# Minibinder variants against a HEAT repeat-containing protein

The target was a HEAT repeat-containing protein from Gammaproteobacteria, possibly a single domain of it.

Target sequence: MVRRKDIPKVQNPPAGDGHQVSLIYQDPSMSHADAKRLLGSDTDADVIAALVSIGLNESDGNWAQNICLEYLTHNSEAIIAAAVTSIGHIARRHGVMQTERVFLALESVRHEHPSLEGIVDDTLDDIDALT

Starting binder sequence: MEKEIRIKKAYIKQKNREIYMLEVLIELLKKEGDDEEIKLKIQFAEYQIYALKQEIKKLEKEIKKLQ

In silico complex, binder last:
Amino acid sequence: MVRRKDIPKVQNPPAGDGHQVSLIYQDPSMSHADAKRLLGSDTDADVIAALVSIGLNESDGNWAQNICLEYLTHNSEAIIAAAVTSIGHIARRHGVMQTERVFLALESVRHEHPSLEGIVDDTLDDIDALT
Amino acid sequence: MEKEIRIKKAYIKQKNREIYMLEVLIELLKKEGDDEEIKLKIQFAEYQIYALKQEIKKLEKEIKKLQ
Repeated sequence: MVRRKDIPKVQNPPAGDGHQVSLIYQDPSMSHADAKRLLGSDTDADVIAALVSIGLNESDGNWAQNICLEYLTHNSEAIIAAAVTSIGHIARRHGVMQTERVFLALESVRHEHPSLEGIVDDTLDDIDALT
Repeated sequence: MEKEIRIKKAYIKQKNREIYMLEVLIELLKKEGDDEEIKLKIQFAEYQIYALKQEIKKLEKEIKKLQ
């Protein structure tokens, strides 16, 4: 178990005696070009990071929604969960959604992946509350 | 007022899902290996989880003040 009494140090590159890094929450973010590149990675961790960044950071809400919808049929439940989570972020950031398409797709995820029911239901609540 | 509380509760749920995804990411990174780059990514993800938990506590206080 990892202890949480002390704030973990951020290891992104400040060097030297200045190891006193700011311990501020930083949204996962990357450029549009980097997100597109990582979506094509064979590494699930890269695809998950890209999907989360897309939901939080992309200014083109329609493009972001289309990407997430595409990944809802992925063979990895972890990647599906990331796409579902990202849809909730899109609802928060943009306030609008292709509601009928997204609803039907999320219902399909819930039926095909019972283990994701909680995340899907929470994301449906996001859409209802935030759009 | 009830709309504002509902929105803050949705934010808490989003942050909990983000914590879940970071926990999944950490487990995937551990399976990739143990070189220094992977260790730094795990440390950053653990820091993110801690920060998200603090934001949740803050939102919970805000909800309590509105009730």

All structures and effects described here were computed from a structural model and have not been verified by measurement.

## A10->I, K13->R, A45->Y

Predicted affinity rose sharply, and this variant became the baseline. On the binder's first helix, K13 had formed a salt bridge with target D125. R13 bridged D122, D125 and D126 and hydrogen-bonded to the D122 backbone, plausibly because its broad guanidinium group can serve several acids at once. I10 packed against target D126, which alanine had only grazed, while Y45 on the second helix scarcely reached the target. The mutations arrived together, so none could take sole credit.

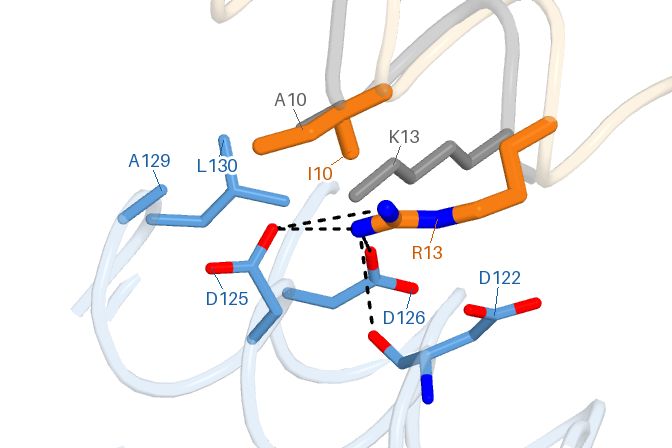
K13->R and A10->I near target D122, D125 and D126, with old side chains in gray, new ones in orange and target residues in blue. Dashes in these pictures mark polar contacts in a single prediction; the description keeps to bonds found in a majority of the models.

## R13->Q, V24->P, E32->R

This combination was predicted to diminish binding greatly. Neutral Q13 still touched target D122 but gave up all of arginine's salt bridges. P24 lost valine's faint contacts and put a proline, which lacks a backbone hydrogen-bond donor, inside the first helix. Either could have outweighed the new salt bridge from R32 to target D46.

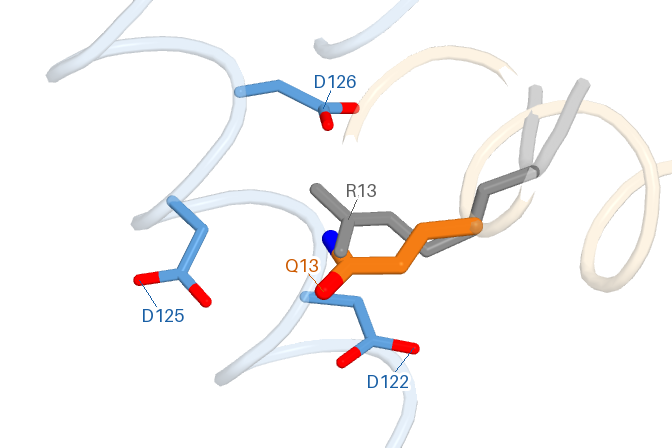
R13->Q beside target D122, D125 and D126.

## Q14->N, Y50->R, A51->H

Predicted affinity fell steeply. Binder Q14 had hydrogen-bonded to the target's G88 backbone, R92 and D126. N14 bonded to H89 and R92 but left G88 and D126, perhaps fitting the site less fully. On the second helix, R50 lost tyrosine's contact with target V10, while H51 lay against target Y25 as alanine had.

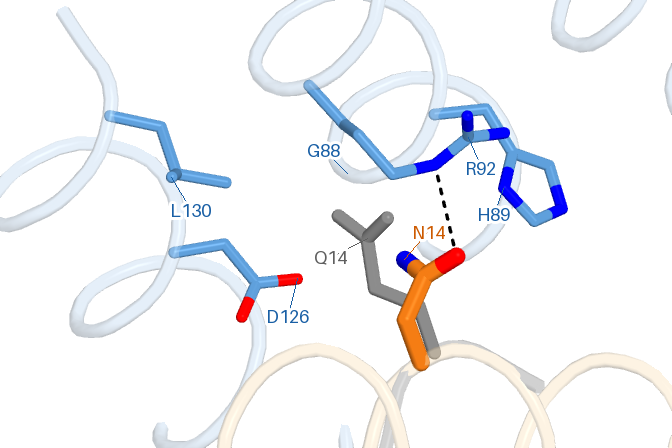
Q14->N among target G88, H89, R92 and D126.

## I10->V, E18->A, Q43->L

The model predicted a large drop in affinity. Binder V10 kept target D126 and added L130, position 18 made only marginal contacts before and after, and position 43 had no lasting contact. The binder shifted and R13 lost its salt bridge to target D122, but the contacts explained little of so large a fall.

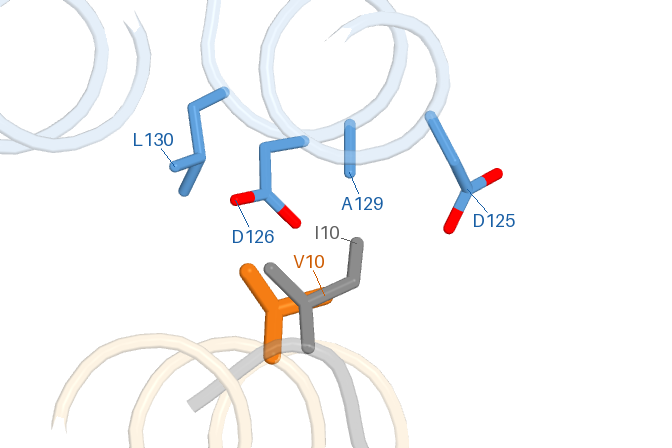
I10->V near target D126 and L130.

## Q14->Y, F44->Y, L52->M

These mutations were predicted to diminish binding severely. The model could not place the binder reliably, leaving no new contacts to interpret. Of the three original residues, only Q14 had been firmly engaged, so a rigid ring crowding its site by target G88, H89 and R92 was one possible cause.

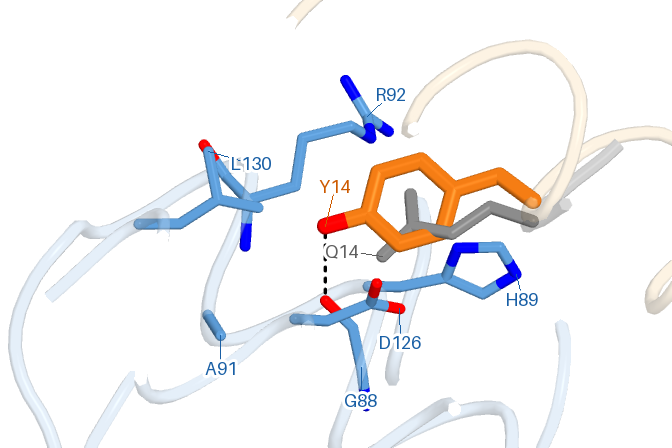
Q14->Y with target G88, H89, R92 and D126.

## L25->V, L40->G, E55->P

Predicted affinity was essentially unchanged, and the baseline was kept. Binder L25 had covered target A45 and I48, whereas the smaller V25 held only I48. Position 40 stayed clear of the target, and P55 settled against target Y25. Glycine and proline usually weaken helices, but this combination showed no net cost.

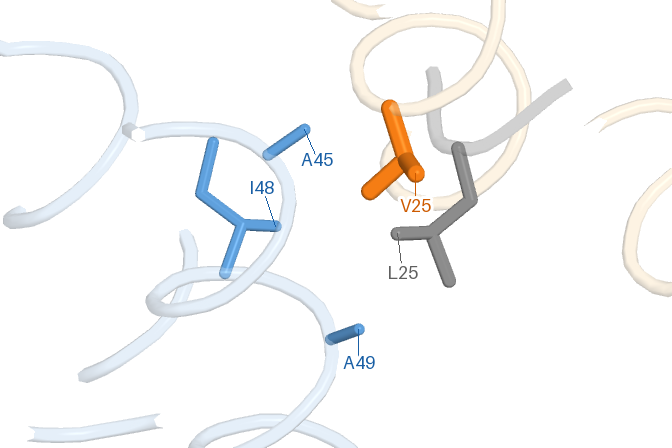
L25->V facing target A45, I48 and A49.

## I10->V, L25->M, Y47->D

Again, predicted affinity held steady. Flexible M25 retained target A45 and I48 and extended to A49, while D47 lost tyrosine's contact with target V10. Binder V10 rested on target D126 and L130. Its apparent tolerance here suggested that valine alone had not caused the earlier fall.

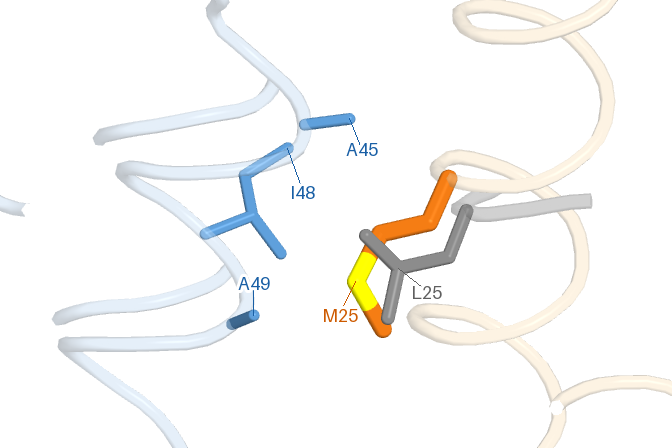
L25->M against target A45, I48 and A49.

## I10->R, L25->Y, Y47->S

Predicted affinity fell. Binder R10 contacted target A129 instead of D126, and neighbouring R6 lost its salt bridges to target D125 and D128. The new tyrosine at binder position 25 left target I48 for target Y25, keeping A45, and S47 lost touch with target V10. The bulkier residues at 10 and 25 may have nudged the first helix out of its seat.

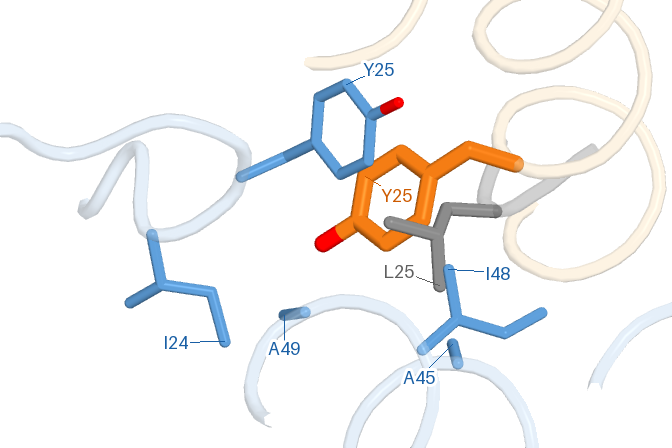
L25->Y near target Y25, A45 and I48.

## R6->K, K9->R, I10->V

This variant was predicted to diminish binding. K6 stayed on target A129 but lacked arginine's salt bridges to D125 and D128. Position 9 made no lasting contact, and V10 again touched target D126 and L130. As the binder shifted, R13 also lost its bridges to target D122 and D125, so the cost may have come from loosening the whole acidic patch rather than from position 6 itself.

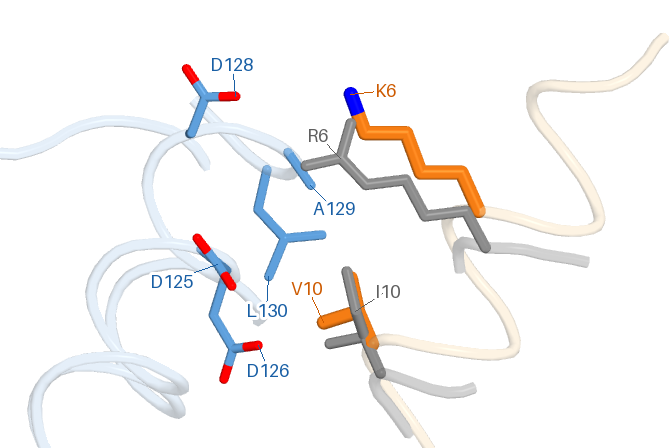
R6->K and I10->V beside target D125, D126, D128, A129 and L130.

## R17->Y, L22->Y, L25->I

The three mutations were predicted to boost binding, and all were carried into a new baseline. Y17 replaced arginine's salt bridge to target D122 with a hydrogen bond and packed on both I119 and D122. Y22 reached target V52, which leucine had not engaged. I25 moved from target A45 and I48 to I48 and A49, and binder M21 regained I48. Fuller coverage of this nonpolar surface probably helped, though no mutation was tested alone.

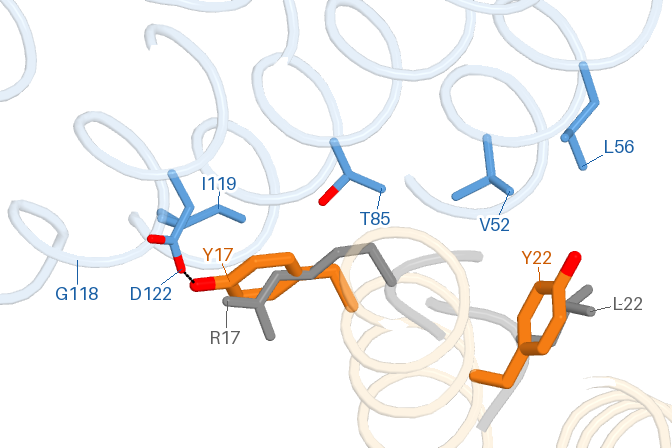
R17->Y and L22->Y near target V52, I119 and D122.

## R13->H, L28->K, Q43->L

Predicted affinity dropped sharply. The binder adopted a different pose, with H13 and K28 off the target and L43 on target A45. Histidine, shorter and mostly uncharged, was probably a poor substitute for arginine among target D122, D125 and D126. Lysine also put a charge where L28 had packed on target D44 and A45.

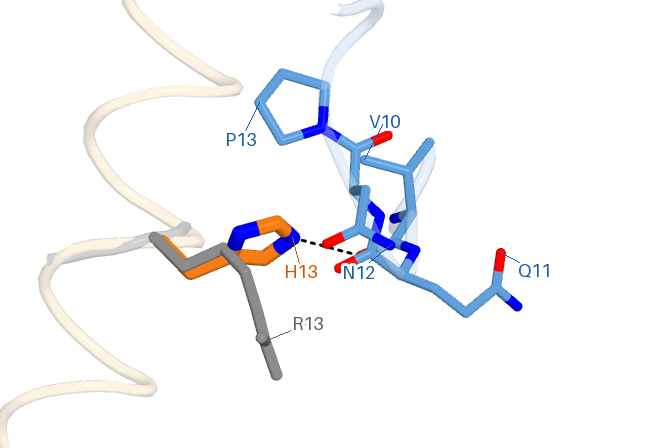
R13->H with target V10, Q11, N12 and P13, the old binder laid onto the new pose.

## R13->E, Y22->N, L28->Q

A steep fall in affinity was predicted, and no dependable pose emerged. In the baseline arrangement, E13 would face three target aspartates and likely be repelled. N22 and Q28 also replaced the side chains that had packed on target V52 and on D44 and A45 with more polar ones.

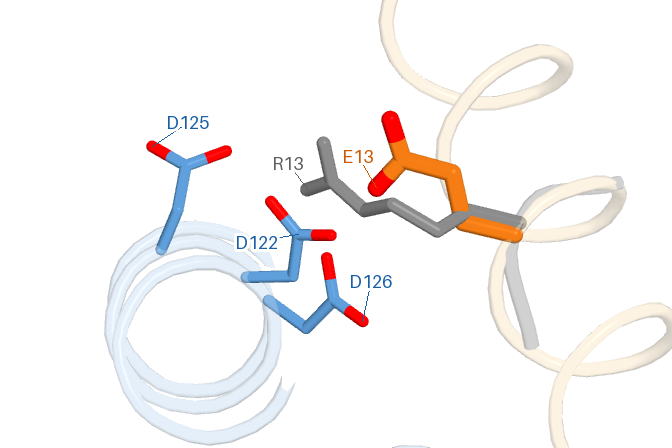
R13->E beside target D122, D125 and D126, the variant laid onto the baseline's pose.

## I25->F, E32->R, E36->T

This set was predicted to diminish binding heavily. F25 touched target I48 and A49 as isoleucine had, R32 only brushed target T43, and position 36 stayed unengaged. Elsewhere, binder Y17 lost target D122 and I10 lost L130. The larger ring may have displaced the helix, although E32->R had now appeared in two steep falls and could not be excluded.

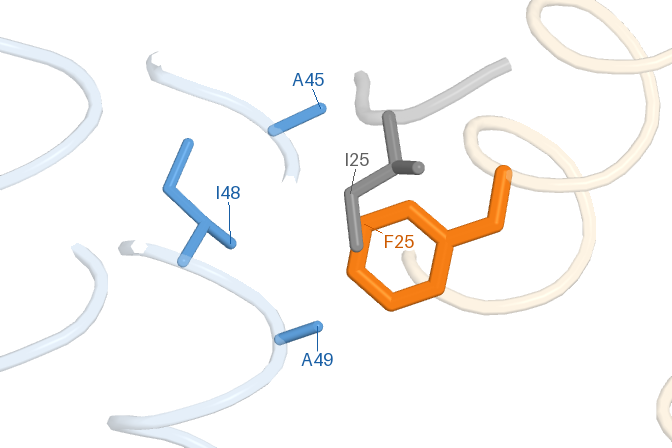
I25->F against target A45, I48 and A49.

## K8->L, Y11->L, R13->K

There was no appreciable change in predicted affinity. L11 packed on target R92 as tyrosine had, and position 8 stayed off the interface. K13 kept a salt bridge to target D122 but not those to D125 and D126. In this setting, retaining the positive charge seemed to matter more than arginine's full network.

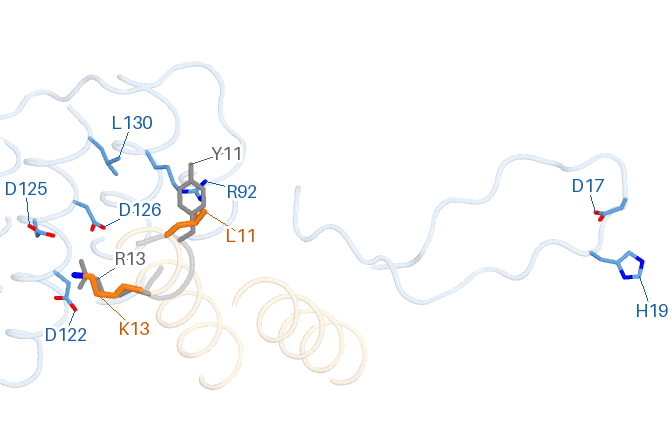
R13->K and Y11->L near target R92, D122, D125 and D126.

## R6->E, I10->A, Q14->L

Predicted affinity stayed about level. E6 gave up both salt bridges and sat near the like charge of target D128, while A10 still touched target D126 and L130. L14 traded glutamine's hydrogen bonds for packing on target G88, H89, R92 and D126. Either that packing offset the losses or R6's bridges had contributed little.

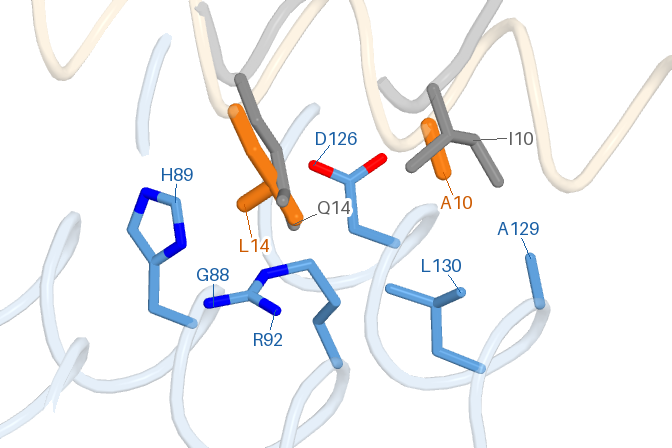
Q14->L and I10->A among target G88, H89, R92, D126 and L130.

## Q14->F, Y22->N, L40->F

Here predicted affinity declined. F14 covered the same target residues as leucine had, plus L130, but binder I10 lost L130 and R6 lost D128 and A129. N22 no longer reached target V52, and F40 found target R4 and I7. Crowding by the ring at 14 or the lost V52 contact could each have accounted for the decline.

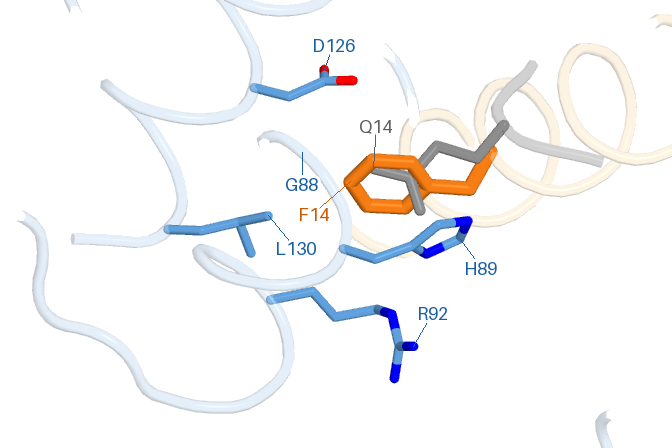
Q14->F among target G88, H89, R92, D126 and L130.

## Y11->R, E36->G, F44->Y

Predicted binding was little affected, and the baseline stood. R11 only skimmed the like-charged target R92, where tyrosine had packed, and position 36 remained uninvolved. Y44 kept phenylalanine's contact with target D27, adding a hydrogen bond to its backbone and packing on target Y25. Those extra contacts brought no net gain in this combination.

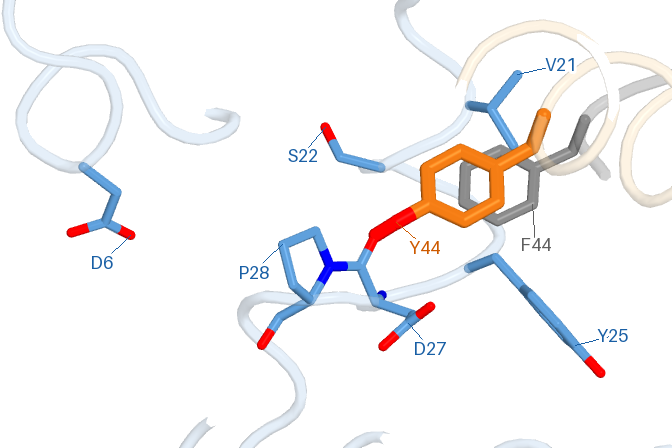
F44->Y beside target Y25 and D27.

## The final design

The best design carried A10->I, K13->R, R17->Y, L22->Y, L25->I and A45->Y. Its predicted affinity was far above that of the starting binder, and its interface was modelled with confidence.

Final binder sequence: MEKEIRIKKIYIRQKNYEIYMYEVIIELLKKEGDDEEIKLKIQFYEYQIYALKQEIKKLEKEIKKLQ

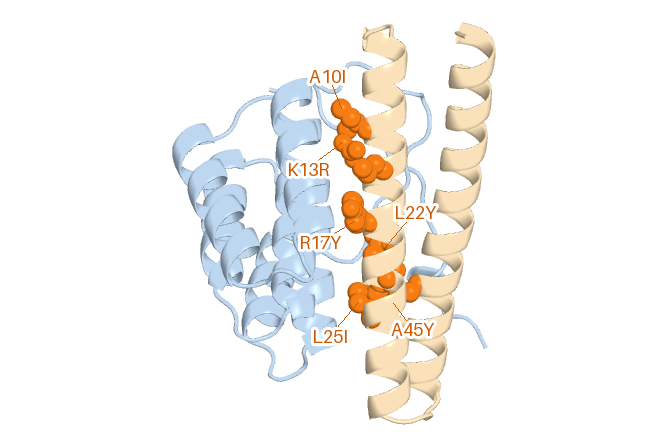
The final complex, with the target in pale blue, the binder in pale orange and side chains that differ from the start as orange spheres.

## What the predictions favor

The predictions favored an interface carried by the binder's first helix, joining an acidic patch on the target to a nonpolar one. Binder position 13 called for a positive charge, arginine or lysine, facing target D122, D125 and D126. Position 14 suited a medium-sized side chain, glutamine or leucine, against target G88, H89 and R92. Positions 6, 10 and 11 were more forgiving, with alanine, valine and isoleucine all accommodated at 10.

Further along, the favored arrangement placed Y17 on target I119 and D122, M21 among I48, V52, A81, A82 and T85, Y22 on V52, and L28 on D44 and A45. Position 25 suited an aliphatic side chain against target I48. On the second helix, F44 and Y47 added peripheral contacts with target D27 and P8.

Predicted affinity fell in variants with a neutral or acidic residue at 13, asparagine or an aromatic ring at 14, a ring at 25, polar replacements for Y22 or L28, or proline at 24. These are the main changes to avoid, with the caveat that each was tested only alongside other mutations.